# A minibinder against a histidine phosphatase family protein

A cysteine set among acidic side chains marks the helical site studied here, on a histidine phosphatase family protein from Neglectibacter timonensis. The binder was a helical miniprotein of 79 residues. All structures and effects were computed by comparing predicted complexes, and none was measured.

Target sequence: MDLFLARHGETVSNAVGRALGGGGDSPLTANGVRQAEEMGKLLAGITFDAVYSSPLGRAVDTVRIAFQGNVQPIQDERLLEIGLGDMEGLTWKEIVRQYPQSSTFMADPAAYVPPPNGEPLQEMIARIDDFLCDLAEKDYRRVLIQTHGYVLRVFYACMTDHTVAAIGRSPGYGNCEVVSYRVKKQLYVRSSGLSEKQE

Starting binder: SSEASRRAAEEVFRRFVEEIGKAKTAKEKKMAAALALLELMDLLLAGKVDWEDHKAARKFIKEYYERDMREFRRAERRR

Co-folded model of the target and the binder:
């Protein structure tokens, strides 16, 4: 099965440097709309057996623009962005000052302590693994998953060793960047033990 | 599926039932379920649990969690 994973287009919160997790939403910028249109051109000519999306408006709007409104994505809450709790809407400077042990979620997720009302990374890995296990029971050849920047890092962890530390080894992802994996249908990796590099 | 694979998956579920029963908050219950699912995935990747036993245990954990959470929420409302 071929998985295509996409980050949503630029939002107003992205443009002004405010944290935007699963507990909030922000409209796409004009640039975010253009990014979604460019992503649609990149994906043109690919037939997907299913299109999934995070239920957040910024994700749904990205895929709707990319497919010119011709696709109704299957919304799945397991694809929500990291729950940032009390860090929602803060700038990076405010996060470092107010929640120093939570500011590690990008650079050192193994040291990350969730802020009040924040999502533990073990729970995030578990919900993405659970989604992938359900997907493995489907007879899909190609699937598009429209989601968020941190979720793409968690998918990388799930494709490698299922550890919190692996989230920190993931590359960063640009708005409307699309990455792909070829995965085994049953998610048990007998030959390699890991799904570290798939094209 | 082998008897060893089934026993390993059943032991994860048994420990999960014990841990969620000790949990006093919704957050603790959710973490107990997440840790059980992560343990099943580790066993699957290590070849100690096969796909069918992993799938069955994962379903039981999720169903048990949902029922336990519904009862927990109902009990909180009655206070």
């Amino acid at each position: 099965m071929d998985l295509f994973l996409a980050r949503h287009g630029e939002t107003v919160s992205n443009a002004v440097g405010r944290a935007l997790g699963g507990g909030g939403d922000s409209p796409l910028t004009a640039n975010g709309v253009r990014q979604a249109e460019e992503m649609g051109k990149l994906l043109a000519g690919i037939t997907f057996d299913a299109v999934y999306s995070s239920p957040l408006g910024r994700a749904v709007d990205t895929v709707r623009i990319a497919f010119q409104g011709n696709v109704q994505p299957i919304q799945d809450e397991r694809l929500l962005e990291i729950g940032l709790g009390d860090m929602e809407g803060l700038t990076w400077k405010e996060i470092v000052r107010q929640y120093p042990q939570s500011s590690t979620f990008m650079a050192d997720p193994a040291a990350y302590v969730p802020p009040p009302n924040g999502e533990p990374l073990q729970e995030m890995i578990a919900r993405i693994d659970d989604f992938l296990c359900d997907l493995a029971e489907k007879d899909y050849r190609r699937v598009l998953i429209q989601t968020h920047g941190y979720v793409l890092r968690v998918f990388y962890a799930c494709m490698t060793d299922h550890t919190v530390a692996a989230i920190g080894r993931s590359p960063g992802y640009g708005n409307c960047e699309v990455v792909s994996y070829r995965v085994k249908k049953q998610l048990y990796v007998r030959s390699s033990g890991l799904s570290e590099k798939q094209e | 599926s082998s008897e060893a694979s089934r026993r390993a998956a059943e032991e994860v579920f048994r420990r999960f039932v014990e841990e969620i029963g000790k949990a006093k908050t919704a957050k603790e219950k959710k973490m107990a379920a997440a840790l059980a699912l992560l343990e099943l995935m580790d066993l699957l990747l290590a070849g100690k649990v096969d796909w069918e036993d992993h799938k069955a245990a994962r379903k039981f954990i999720k169903e048990y969690y949902e029922r336990d959470m519904r009862e927990f929420r109902r009990a909180e409302r009655r206070r």

The cysteine, target C133, lay near target D129, D130, D134 and E137, facing the binder's second and third helices. Every change below was made in the binder, and each mutant was compared with the current lead, initially the starting design.

## L45T, K55D, R58Y and K62R

L45, in helix 2, rested on target H162. In helix 3, K55 formed a salt bridge with target E137, R58 with target D130 and D134, and K62 with target D130. The predicted consequence of these changes was greatly weakened binding. The mutant could not be placed reliably. Losing R58's charge and facing E137 with an acid may both have hurt.

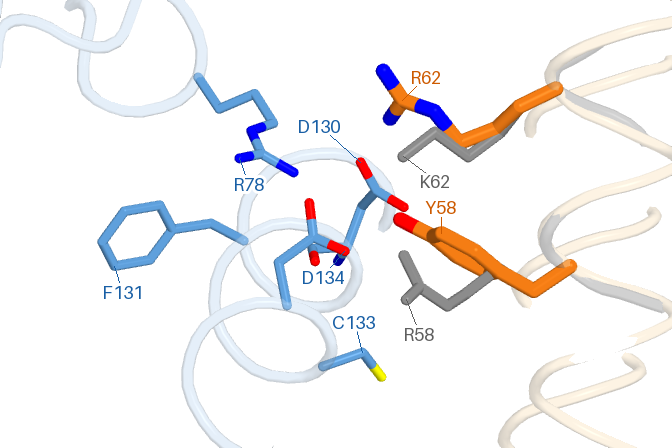
R58Y and K62R, overlaid on the earlier pose near target R78, D130, C133 and D134, with old side chains gray, new ones orange and target residues blue. The close-ups each come from a single predicted structure, whose polar contacts are dashed; only those that persist from model to model count as bonds in the text.

## M31F, L38M, L45N and K62Y

M31 touched target P120, L38 lay across target Q122, I125 and A126, L45 met target H162, and K62 paired with target D130. Adding these changes was expected to make binding much weaker. No dependable pose emerged. Nonpolar packing and a charge pair were altered together, so their effects could not be separated.

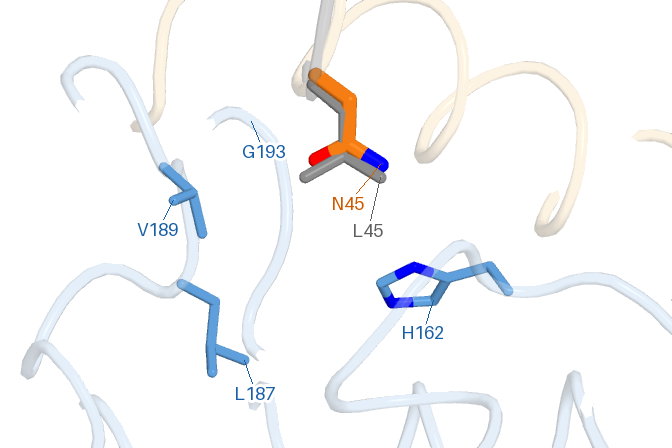
L45N, overlaid on the earlier pose near target H162, L187, V189 and G193.

## A34S, L35F and L45V

Along helix 2, A34 touched target E123, L35 target Q122, and L45 target H162. This mutant was predicted to bind far more loosely, and its position was uncertain. A hydroxyl, a bulkier ring and a shorter branched side chain may together have spoiled the helix's fit.

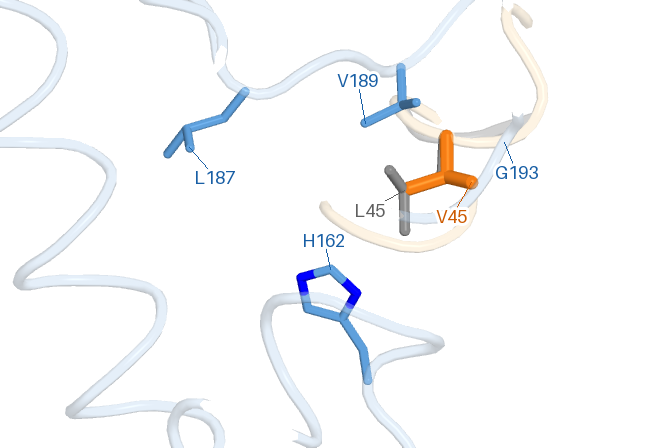
L45V, overlaid on the earlier pose near target H162, L187, V189 and G193.

## K48E

K48 sat in a binder loop without lasting target contact. Carrying K48E, the binder was severely impaired in predicted binding and had no trustworthy pose. Contacts did not explain this, although extra negative charge may suit an acidic site poorly.

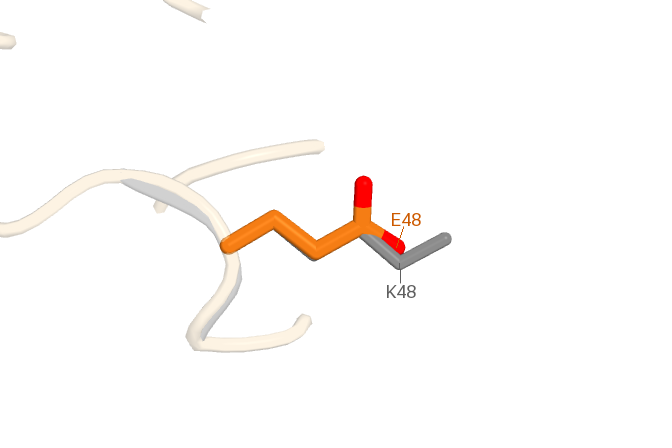
K48E, overlaid on the earlier pose, with no target residue close enough to draw.

## M41L, L44V, L45I and K55V

M41 lay against target D129 and H162, L44 grazed target L187, L45 touched target H162, and K55 paired with target E137. Predicted binding was sharply down. L41 and I45 kept their predecessors' partners and reached target Y188, while V44 lost contact. V55 only brushed target E137, and binder W51 stopped packing there. New polar bonds, from binder K30 to target E123 and binder D42 to target H162, apparently did not compensate.

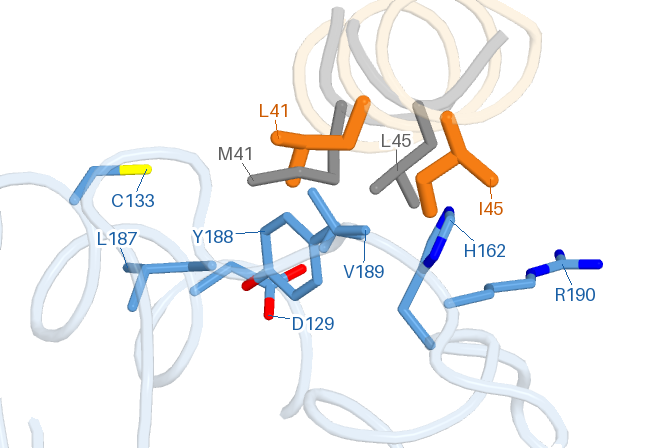
L45I and M41L near target D129, C133, H162 and Y188.

## K27H, L38N and K62R

K27 skimmed target N117 and E123, L38 covered target Q122, I125 and A126, and K62 paired with target D130. The computed consequence was much weaker binding. H27 met target P120, and R62 bridged to target D130 and D134, still near the positive target R78. N38 traded leucine's packing for a hydrogen bond to the target Q122 backbone, plausibly the costliest exchange.

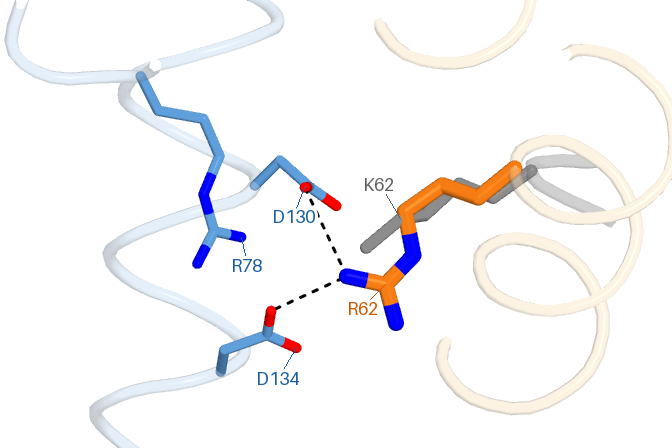
K62R near target R78, D130 and D134.

## E66K

E66, in helix 3, had no persistent partner on the target. Adding E66K was predicted to make binding tighter, and this mutant became the current lead. K66 made no lasting contact either. Its charge may have complemented the acidic site from a distance, mirroring K48E.

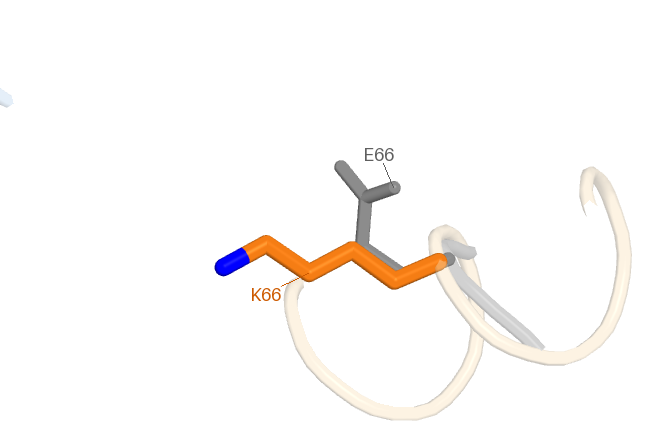
E66K, with no target residue close enough to draw.

## E19A, E39A, M41R and W51Y

E19 and E39 lay off the interface. M41 touched target D129 and H162, while W51 packed on target C133, A136, E137 and Q186 and hydrogen-bonded to E137. The mutant was modelled as binding more tightly, and all four changes were carried forward. R41 formed a salt bridge with target D129 while still touching H162. The smaller Y51 kept the bond to target E137 and the contact with Q186. The new charge pair and the removal of two acids may each have helped.

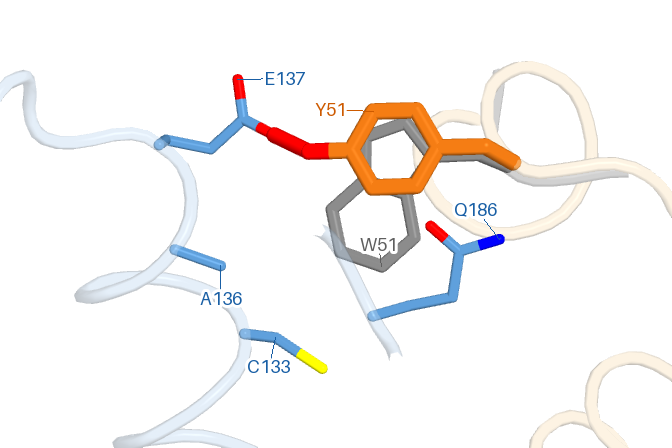
W51Y near target C133, A136, E137 and Q186.

## K27R, L44I, Y51F and R58G

K27 and L44 only grazed target E123 and Q186, respectively. Y51 hydrogen-bonded to target E137, and R58 bridged target D130 and D134 while lying on C133. With these changes, predicted binding was heavily impaired, and no reliable pose was found. Phenylalanine lacks the bonding hydroxyl, while glycine removes the charge and tends to loosen helices, so either could have contributed.

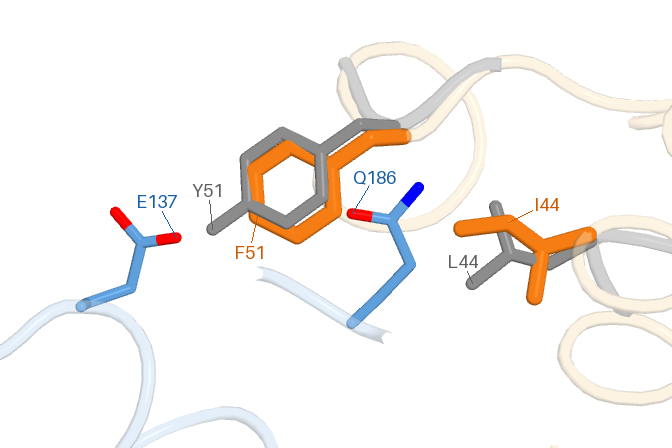
Y51F and L44I, overlaid on the earlier pose near target E137 and Q186.

## L35D

L35, in helix 2, rested against target Q122. With L35D, predicted binding was down. D35 held no steady contact, suggesting that a short, charged side chain could not replace leucine's packing against the glutamine.

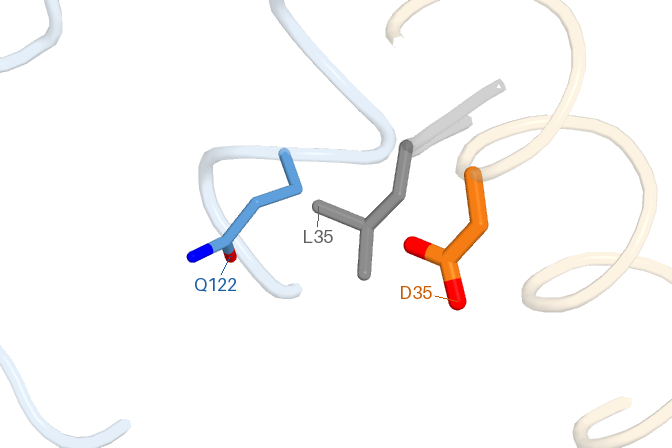
L35D beside target Q122.

## L38F, R41E, L45A and K55G

L38 covered target Q122, I125 and A126, and L45 now barely reached target H162. R41 and K55 paired with target D129 and E137, respectively. The expected consequence was drastically weakened binding. The pose was unresolved. E41 would have put an acid beside target D129, and F38 may have been too bulky, but neither was tested alone.

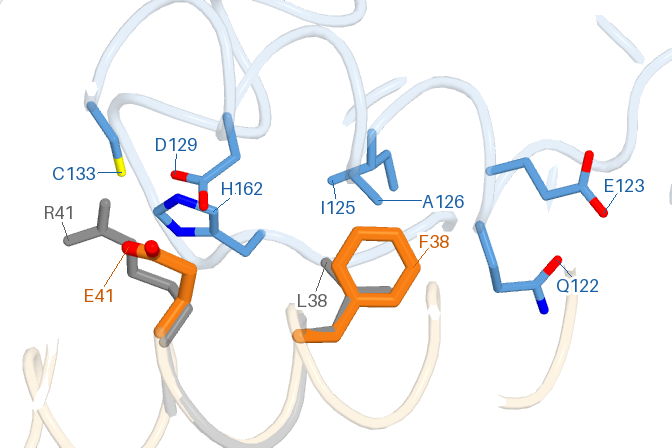
L38F and R41E, overlaid on the earlier pose near target Q122, I125, A126, D129 and H162.

## R7E, L44F and A56R

R7 in helix 1 and A56 in helix 3 stood clear of the target, and L44 brushed target Q186. Adding these changes made little difference to predicted binding, and the current lead was kept. F44 touched target Q186 just as lightly, and E7 and R56 found no partners. Binder R41 exchanged its salt bridge for packing on target D129 and a hydrogen bond to the target H162 backbone, perhaps an even trade.

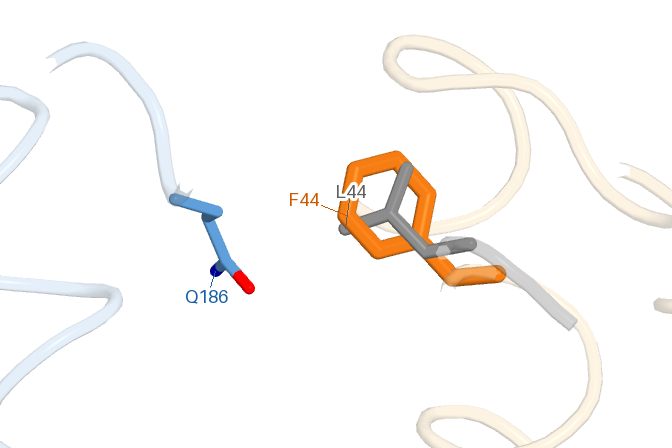
L44F beside target Q186.

## A33F, A56R and A75R

None of these alanines, one in helix 2 and two in helix 3, had a regular target contact. This mutant was predicted to bind more tightly and became the current lead. The new side chains also stayed off the target. Binder L37 gained contact with target D130, while R41 packed on target D129 but lost that salt bridge and its packing on H162. Added positive charge or a subtle shift of the helices may have helped, though the contacts gave no clear explanation.

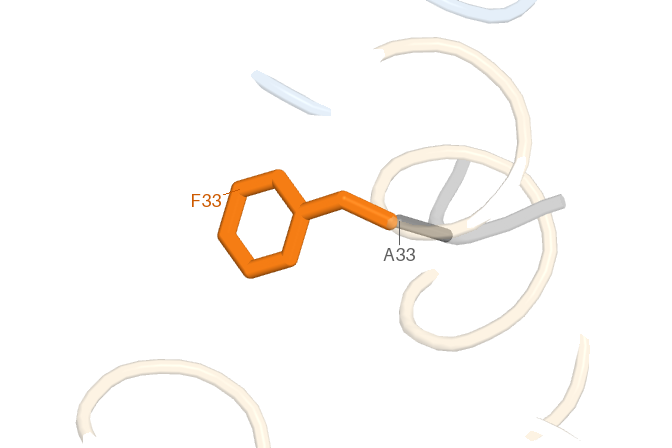
A33F, with no target residue close enough to draw.

## A34V, L38A and R58M

A34 touched target E123, L38 spanned target Q122, I125 and A126, and R58 paired with target D130 and D134 beside C133. Carrying these changes, the binder was greatly impaired in computed binding and could not be positioned with confidence. Alanine is probably too small to cover leucine's patch, and methionine, though long, cannot form salt bridges.

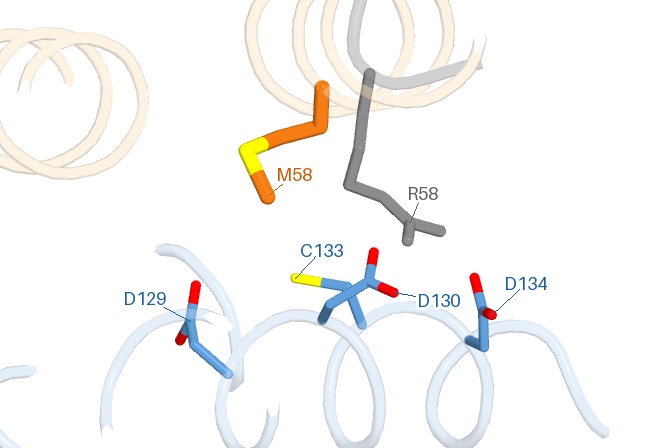
R58M near target D129, D130, C133 and D134.

## K55V

K55 both packed on target E137 and formed a salt bridge with it. With K55V alone, predicted binding was essentially flat, and the current lead was retained. V55 still packed on target E137, and binder L44 reached target Y188. The salt bridge therefore seemed dispensable here, and K55V may not have caused the loss in the earlier mutant containing it.

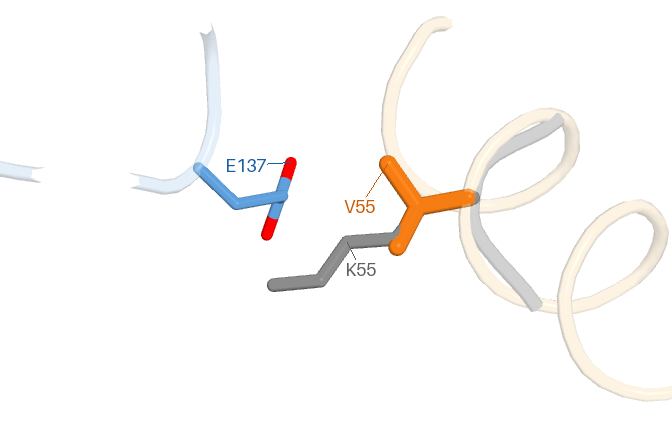
K55V beside target E137.

## K30N, Y51W and R58K

K30 lightly touched target E123, Y51 engaged target E137 and Q186, and R58 bridged target D130 and D134. The predicted consequence was far weaker binding, with no credible pose. Tryptophan had been accommodated at position 51 in earlier leads, which cast some suspicion on R58K. Lysine keeps the charge but may not span both aspartates as arginine's broad guanidinium group can.

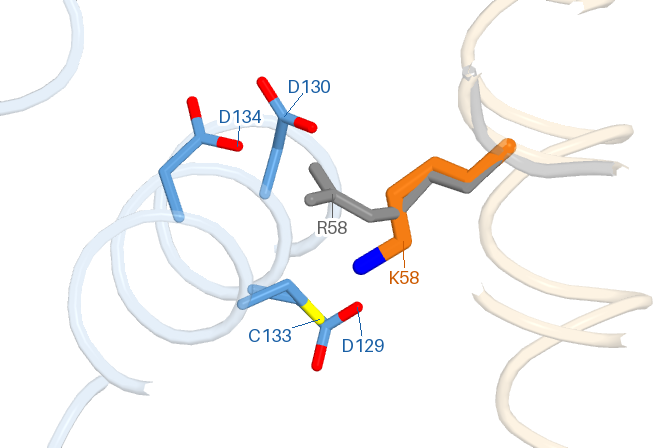
R58K, overlaid on the earlier pose near target D129, D130, C133 and D134.

## L37K

L37, in helix 2, lay against target D130. Adding L37K was expected to make binding weaker, and the change was not kept. K37 packed on target A126 and D130 but formed no salt bridge. Its charge may have been partly buried without a partner, or crowded by binder R58 and K62.

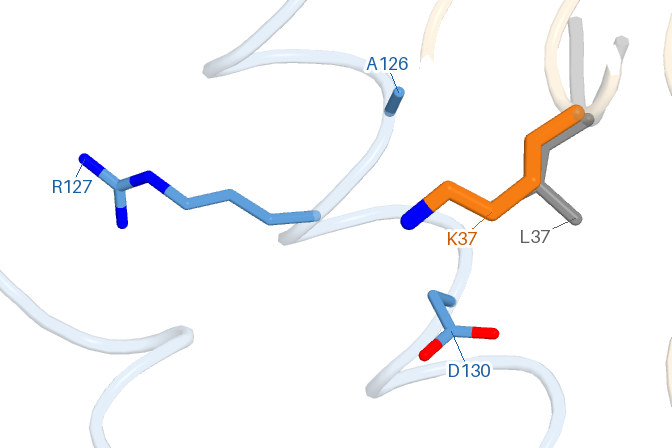
L37K near target A126, R127 and D130.

## E19A, A33F, E39A, M41R, W51Y, A56R, E66K and A75R combined

The best design carried these eight changes. Its interface was modelled with confidence, and its predicted binding was far better than that of the starting design.

Final binder: SSEASRRAAEEVFRRFVEAIGKAKTAKEKKMAFALALLALRDLLLAGKVDYEDHKRARKFIKEYYKRDMREFRRRERRR

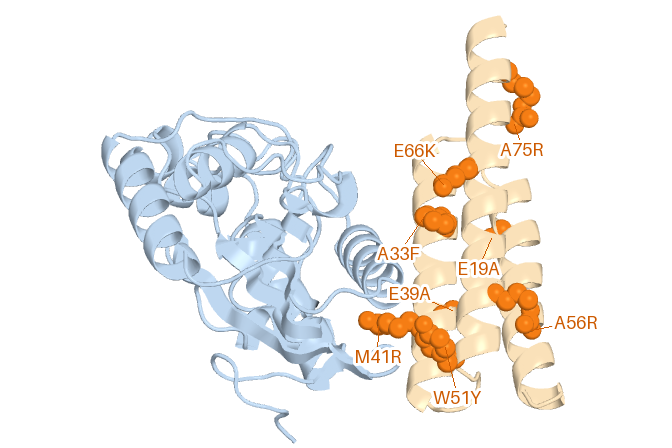
The whole final complex, with the target pale blue, the binder pale orange and side chains that differ from the start as orange spheres.

## What the target wants from a binder

The predictions favored a nonpolar face on binder helix 2, with M31 on target P120 and E123, a small A34 on target E123, L35 on target Q122, L37 on target D130, L38 across target Q122, I125 and A126, and L45 on target H162. Single changes supported leucine over aspartate at 35 and over lysine at 37. Every replacement of L38 or L45 came with a large predicted loss, though always alongside other changes.

Against the acidic patch, the predictions favored long basic side chains. Binder R58 and K62 bridged target D130 and D134, with R58 also lying on C133, and no mutant lacking R58 held up, even with lysine in its place. Binder R41 packed on target D129 and hydrogen-bonded to the H162 backbone. At binder position 51, an aromatic hydrogen-bond donor suited target E137, while position 55 accepted lysine or valine.

Away from the interface, the predictions generally favored fewer acids and more bases, although R7E was tolerated in one combination. They argued against an acid at binder position 48, charges at 35 and 37, and, less certainly, acids facing the target's aspartates and glutamates.